Student: The target is the probable glutamine-hydrolyzing asparagine synthetase (asns) of Dictyostelium discoideum.

Target sequence: CGILAILNSLEEASKLRKKALSLSSRLRHRGPDWNGIYQSSDSILTHERLAIVGLENGAQPLLNEDETIALTVNGEIYNHEKLREDLVATGKHTFKTHSDCEPILHLYEDKGDDFVHMLDGDFAFVVYNKKANSFLAARDPIGVVPLYIGWHKDGSIWFSSEMKAIKDDCYKFQPFPPGHYFSSKTK

Starting nanobody: EVQLLESGGGEVQPGGSLRLSCAASGFTVSIYYINWYRQAPGKQREWVSTIYSQGLTYYAESVKGRFTISRDNAKNTLYLQMSSLRAEDTAVYYCVHGPKSMGQDYWGQGTLVTVKP

This is the structural model for those sequences.
């Protein structure tokens, strides 16, 4: 499975979409049977996966109830059942899928930047709130799941499972460090 | 102020044992996952072991079966029990709670383990 996210671009929306689809195609060896897209006026999240995986985990990017929050994620969240139970108990959230990663959506909505420590798992993800114009990316403490971060000259921040999707467009890029998060609010 | 303080390093013969401690202050140790890293002279830091907030533990292949990470919630302390030590285990060992924001400098002094030939 492969992810690509481009956040807060100055590029025109249709050009951004065409660019992202082209770049996301470089990740298809990770998940050639399925792709998904979520786009706002200045941001786009994509996911490439095998269709067999999607039957139980739902289509990605994953979306909250009113589709204002989108998640693109690779990995497994080992404590997902407890997280889901606690979120359901708040009475504020409705789960749409069986994905072990879906709790991330609702944790971001409820806790902003202060939830990544709650995740026991192997993961790399980007979660984006269109309404708040905020995003957060994170990588598991061991670095099992690959992630790269890049900076574009137009000020957008790029994330990808593999460097080849971002290296030609970003003036600076690096592996996303294990055990870290990047927040649009604190940069 | 949130802090983790490493201790327990020293010199040991090959095959010997040491227990490293990681004392937490300013937070409850079970809330976060905690990593042990090590850095040998002239080498990059490498991951050694993780304990998750729920208690699940993971180890690098090079130490699996020889090192055990554990947590004592009453003392707000983590431990790394090292046994069957080898020359390649010589390094400064660090404990770090996570996750960290990118760009944050969070490395302390660490604790030196030396395995003599």
């Amino acid at each position: 499975c492969g992810i690509l996210a481009i956040l807060n671009s100055l590029e025109e929306a249709s050009k951004l979409r065409k660019k992202a689809l082209s770049l996301s195609s470089r990740l298809r060896h990770r998940g050639p049977d399925w792709n998904g897209i979520y786009q706002s006026s200045d941001s786009i999240l994509t996911h490439e996966r095998l269709a067999i995986v999607g039957l139980e985990n739902g289509a990605q990017p994953l979306l909250n109830e009113d589709e204002t929050i989108a998640l693109t994620v690779n990995g497994e969240i080992y404590n997902h059942e407890k997280l889901r139970e606690d979120l359901v108990a708040t009475g504020k959230h409705t789960f749409k899928t069986h994905s072990d990663c879906e709790p991330i959506l609702h944790l971001y909505e409820d806790k902003g930047d202060d939830f990544v420590h709650m995740l026991d798992g192997d993961f790399a993800f980007v979660v984006y709130n269109k309404k708040a114009n905020s995003f957060l990316a994170a990588r598991d403490p061991i670095g099992v799941v690959p992630l790269y971060i890049g900076w574009h000259k137009d000020g957008s921040i790029w994330f990808s499972s593999e460097m080849k999707a971002i290296k030609d467009d970003c003036y600076k890029f690096q592996p996303f460090p294990p055990g870290h998060y990047f927040s649009s609010k604190t940069k | 102020e949130v802090q983790l303080l490493e201790s327990g390093g020293g010199e040991v013969q090959p095959g010997g044992s040491l227990r490293l401690s990681c004392a937490a202050s300013g937070f409850t140790v079970s809330i976060y996952y905690i990593n042990w890293y090590r850095q040998a002279p002239g080498k990059q830091r490498e991951w050694v072991s993780t304990i998750y907030s729920q208690g699940l533990t993971y180890y690098a292949e090079s130490v699996k079966g020889r090192f055990t990470i554990s947590r004592d919630n009453a003392k707000n302390t983590l431990y790394l029990q090292m046994s069957s030590l080898r020359a390649e285990d010589t390094a400064v060992y660090y404990c770090v709670h996570g996750p960290k924001s990118m760009g944050q400098d969070y490395w302390g002094q660490g604790t030196l383990v030396t395995v003599k030939p």

Tutor: All structures and binding outcomes here are computer predictions, not measurements.

Student: What does T50A, in the nanobody's CDR2, do?

Tutor: The modelled interaction gets weaker, so the starting design remains our reference, the best so far. Thr50 rests against the target's Pro141, whereas alanine only grazes neighboring Ile142. The smaller side chain probably leaves this nonpolar patch underfilled, and new contacts by the binder's Tyr52 do not make up for it.

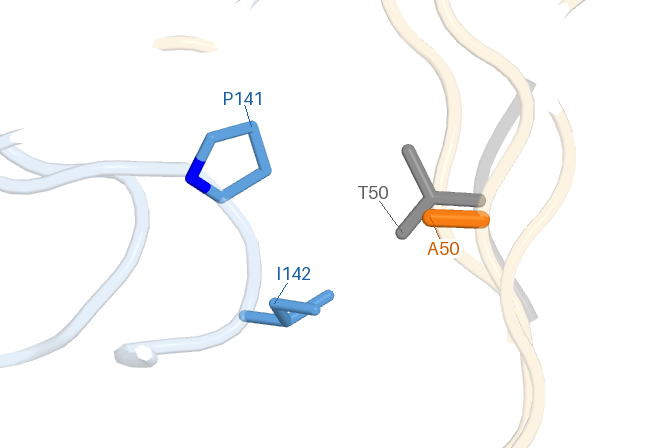
T50A beside target Pro141 and Ile142, with the old side chain gray, the new one orange and target residues blue. Only one of the repeated predictions is pictured each time, with dashes for its possible hydrogen bonds; the text counts only contacts that most of the models share.

Student: What about Y33F+S101D, in CDR1 and CDR3?

Tutor: The calculation strongly disfavors it. In the reference, Tyr33 lies against the target's Pro141 and hydrogen bonds to the backbone of Gly179, while Ser101 touches the target's Tyr181. Phenylalanine lacks the hydroxyl for that bond, and aspartate brings a charge beside an aromatic ring. Either could hurt, but the variant has no reliable pose from which to read new contacts.

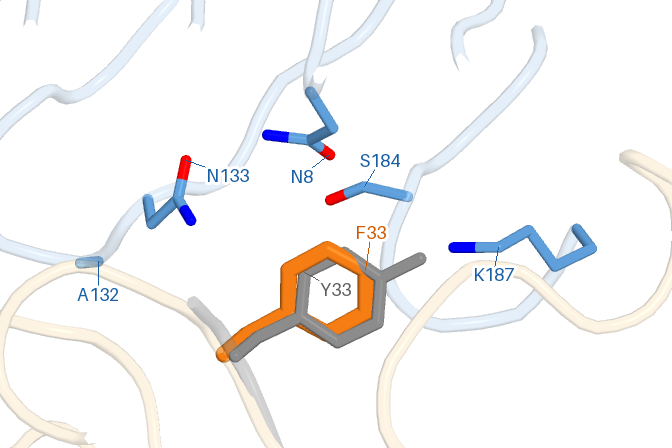
Y33F, with the old binder laid onto the new pose, near target Asn8, Ala132, Asn133, Ser184 and Lys187.

Student: And G98N+S101D, both in CDR3?

Tutor: This is expected to reduce affinity greatly. Gly98 only brushes the target's His117, but glycine allows tight turns and takes little room, so asparagine might disturb the loop. The binder's placement is uncertain, and I cannot separate that effect from the aspartate's.

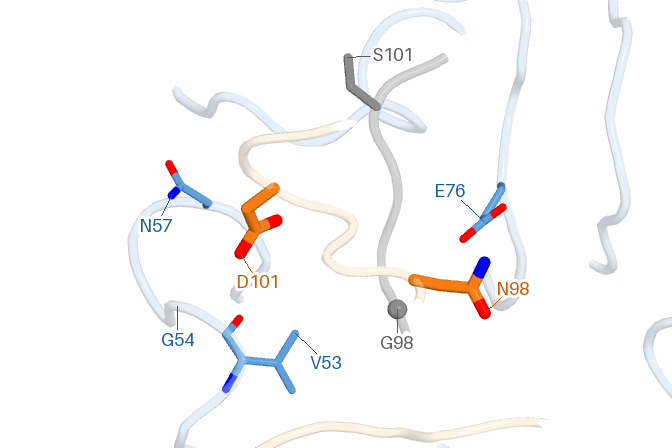
G98N+S101D, with the old binder laid onto the new pose, near target Val53, Gly54, Asn57 and Glu76.

Student: How does Q54K+S101D fare?

Tutor: The modelled interaction becomes far weaker. Gln54 in CDR2 touches the target's Asp120 and hydrogen bonds to it through its own backbone. Lysine might seem a good partner for that acid, but no dependable pose emerges to show such a pairing.

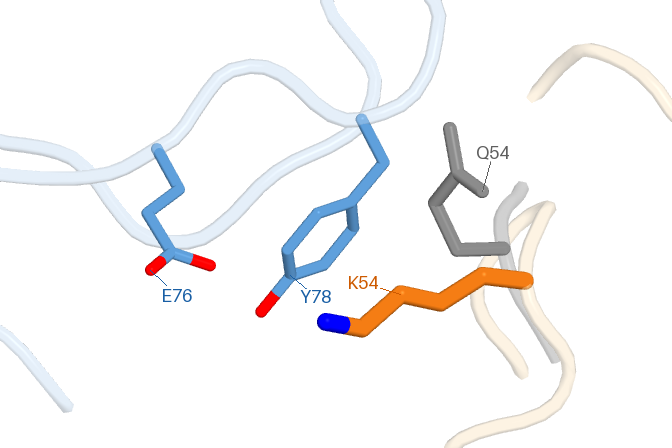
Q54K, with the old binder laid onto the new pose, near target Glu76 and Tyr78.

Student: And P99S+S101D?

Tutor: It is heavily disfavored by the calculation, again with no trustworthy pose. Pro99 in CDR3 nestles against the target's Val116, His117 and Tyr181, and serine would give up its rigid, nonpolar ring. All four paired variants share S101D, which makes it the common suspect, perhaps because a carboxylate is costly to shield from water beside Tyr181. It never appears alone, so that remains an inference. None of these changes is kept.

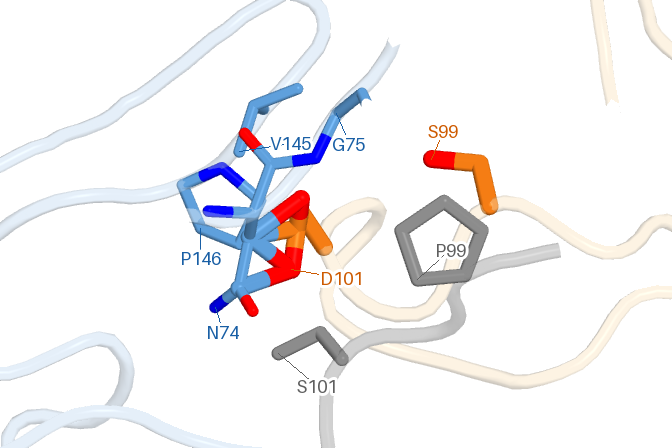
P99S+S101D, with the old binder laid onto the new pose, near target Asn74, Gly75, Val145 and Pro146.

Student: What happens with T50V?

Tutor: It is expected to enhance affinity, and it becomes the reference. Valine keeps threonine's contact with the target's Pro141 and adds Ile142. It has the same branched shape, with a methyl in place of the hydroxyl. Together with the alanine result, this suggests that the patch prefers a nonpolar side chain large enough to fill it.

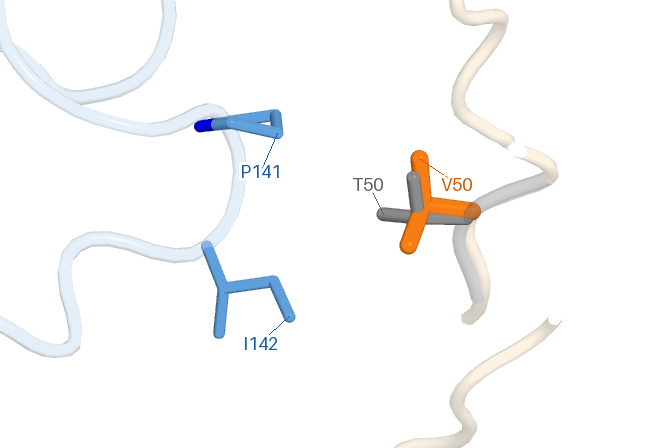
T50V beside target Pro141 and Ile142.

Student: With Val50 in place, what does N35Y+H97Q do?

Tutor: The modelled interaction weakens, and neither change carries forward. Asn35 in CDR1 scarcely reaches the target's Pro141, while tyrosine presses on it and hydrogen bonds to its backbone. Position 97 in CDR3 has no lasting contact as either histidine or glutamine. The binder's Tyr33 gains hydrogen bonds, but Val50 loses the target's Ile142, and Tyr52 loses its hold on the target's Asp120 and Gly121. The new ring may win its place at CDR2's expense, though its effect is not isolated.

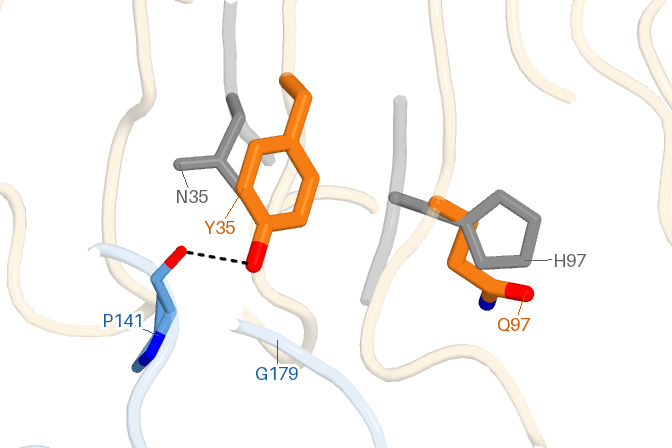
N35Y+H97Q with target Pro141 and Gly179.

Student: What about H97R+M102L, in CDR3?

Tutor: The calculation favors this pair, and both join Val50 in the reference. Unlike histidine, the long, positive Arg97 forms a salt bridge with the target's Asp114 and leans on His117. Leu102 keeps methionine's contacts with the target's Phe176, Pro177 and Phe182 and the backbone hydrogen bond to Tyr181, but gives up Ile149 and His180. In CDR1, Tyr32 now reaches the target's Met118, and Tyr33 its Leu119. The salt bridge is a plausible cause, but neither change can take the credit alone.

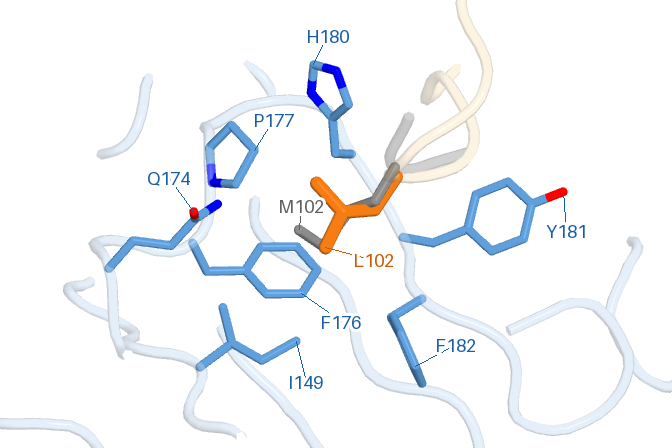
M102L among target Ile149, Phe176, Pro177, His180, Tyr181 and Phe182.

Student: How does Y33S+L102M compare?

Tutor: Predicted affinity falls sharply, so the reference stands. There, Tyr33 lies against the target's His117, Leu119 and Pro141, with a backbone hydrogen bond to His117. Serine is probably too small to span that surface, though the variant cannot be placed reliably. Since methionine at 102 is compatible with the earlier references, losing the ring is the likelier cause.

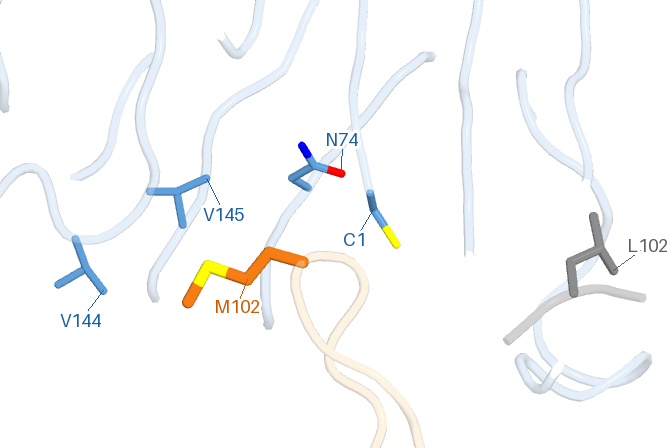
L102M, with the old binder laid onto the new pose, near target Cys1, Asn74, Val144 and Val145.

Student: And Y32F, next door in CDR1?

Tutor: It is expected to reduce affinity and is not kept. Tyr32 touches the target's His117 and Met118, phenylalanine only His117. The binder's Tyr33 also loses its backbone bond to His117 and its contact with Leu119, and Arg97 loses its salt bridge. Those indirect losses may outweigh some added packing by CDR2.

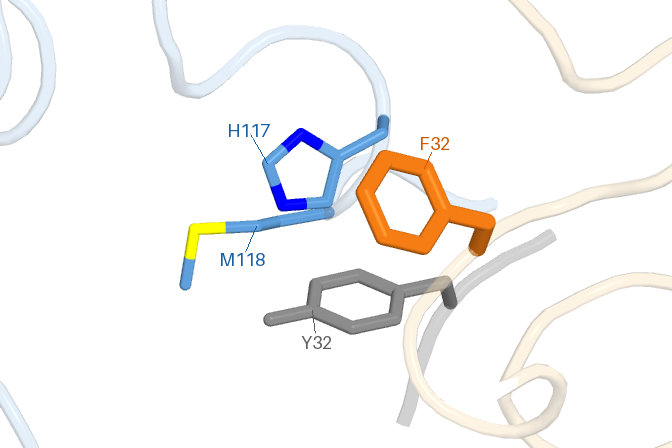
Y32F beside target His117 and Met118.

Student: What does P99T do?

Tutor: The modelled interaction gets much weaker, so proline stays. Pro99 fits against the target's Val116, His117, His180 and Tyr181. Threonine keeps Val116 and His180, adds Gly179 and bonds to His117 through its backbone, but no longer packs against His117 or Tyr181. Nearby, Arg97 slips off the target's His117 and Lys100 off His180. Proline probably holds CDR3 in a shape that serves its neighbors too.

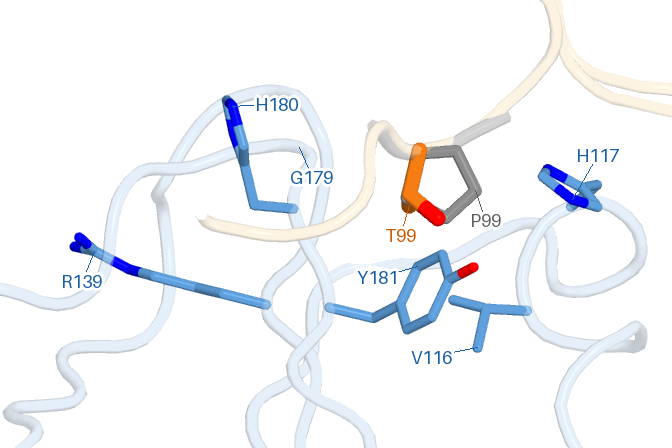
P99T among target Val116, His117, Gly179, His180 and Tyr181.

Student: What about Y32T?

Tutor: The modelled interaction gets stronger, and Thr32 enters the reference. It touches the target's His117 but no longer Met118, while the binder's Leu102 trades Phe176 for His180. Phenylalanine also loses Met118, so that contact cannot explain the opposite outcomes. With threonine, however, the Arg97 salt bridge and the Tyr33 backbone bond survive. A small polar residue may suit this spot, but the contacts do not show why it beats tyrosine.

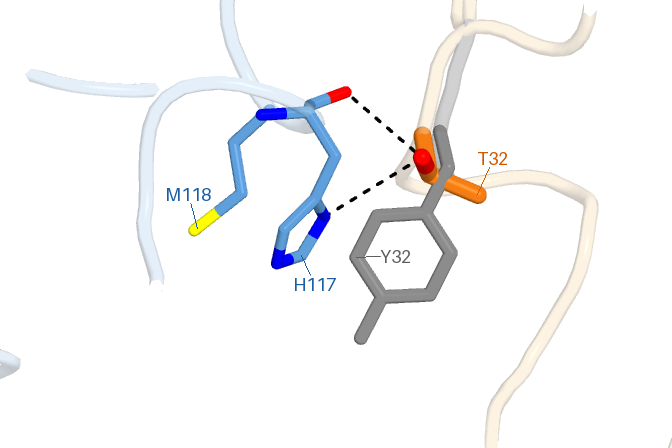
Y32T beside target His117 and Met118.

Student: And the same swap in CDR2, Y52T?

Tutor: That is disfavored by the calculation, and tyrosine stays. Tyr52 spreads across the target's Tyr78, Asp120, Gly121 and Pro141 and hydrogen bonds to the Gly121 backbone. Threonine reaches only Asp120. The binder's Ser53 also loses its bond to the target's Asn79, and Leu56 its contact with Tyr78. Bridging these target loops seems to need the longer side chain.

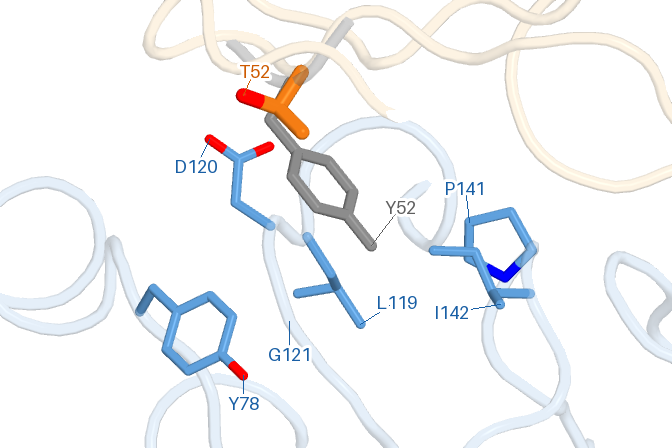
Y52T among target Tyr78, Asp120, Gly121 and Pro141.

Student: What happens with L102S?

Tutor: It is expected to reduce affinity severely and is dropped. Leu102 sits against the target's Pro177, His180 and Phe182, its backbone paired with Tyr181. The serine variant has no credible pose. Serine could in principle make the same backbone bond, so the likely problem is losing the nonpolar bulk that both leucine and methionine supply.

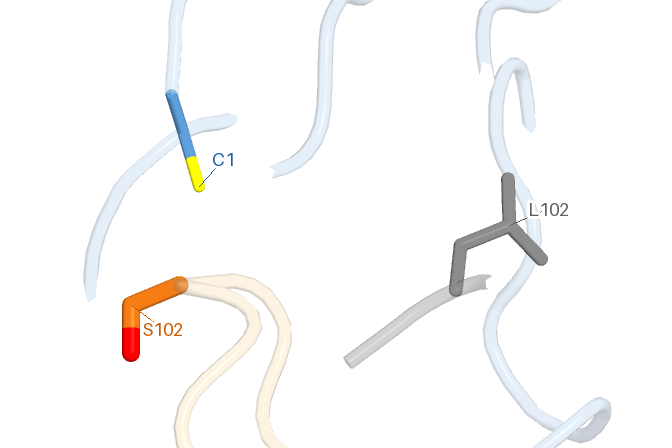
L102S, with the old binder laid onto the new pose, near target Cys1.

Student: Which design ranks highest overall?

Tutor: The one carrying Y32T+T50V+H97R+M102L. Its interface is confidently predicted, and its modelled interaction is far stronger than the starting design's.

Final sequence: EVQLLESGGGEVQPGGSLRLSCAASGFTVSITYINWYRQAPGKQREWVSVIYSQGLTYYAESVKGRFTISRDNAKNTLYLQMSSLRAEDTAVYYCVRGPKSLGQDYWGQGTLVTVKP

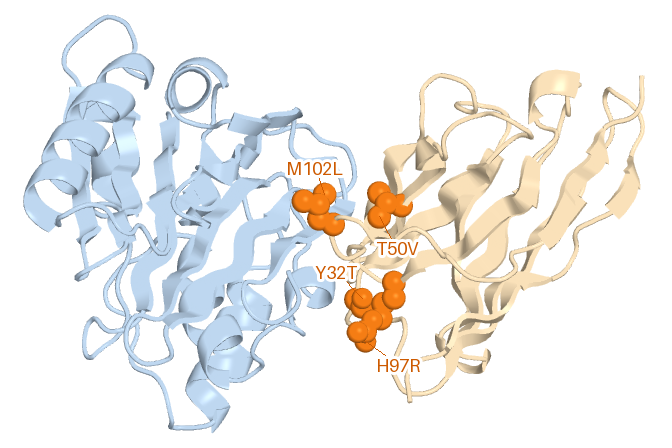
The whole final complex, with the target pale blue, the binder pale orange and side chains that differ from the start as orange spheres.

Student: So what does this target want from a binder?

Tutor: The predictions favor a CDR3 that pairs its backbone with the target's Gly179 and Tyr181, with rigid proline at 99 and a sizeable nonpolar residue at 102. Arginine at 97, reaching the target's Asp114, is favored in combination with Leu102. Tyrosines at binder positions 33 and 52 appear to anchor the other loops around the target's Pro141, while Ser53 and Gln54 hydrogen bond to its Asp120. Threonine is the best residue tried at 32, and valine at 50, although Val50's packing is not evident in the final model.

The calculation disfavors shrinking positions 50, 52 or 102 to small side chains, replacing Pro99, and placing phenylalanine at 32. On the less certain evidence of paired changes, it also argues against replacing Tyr33, adding bulk at 35, or putting a negative charge at 101.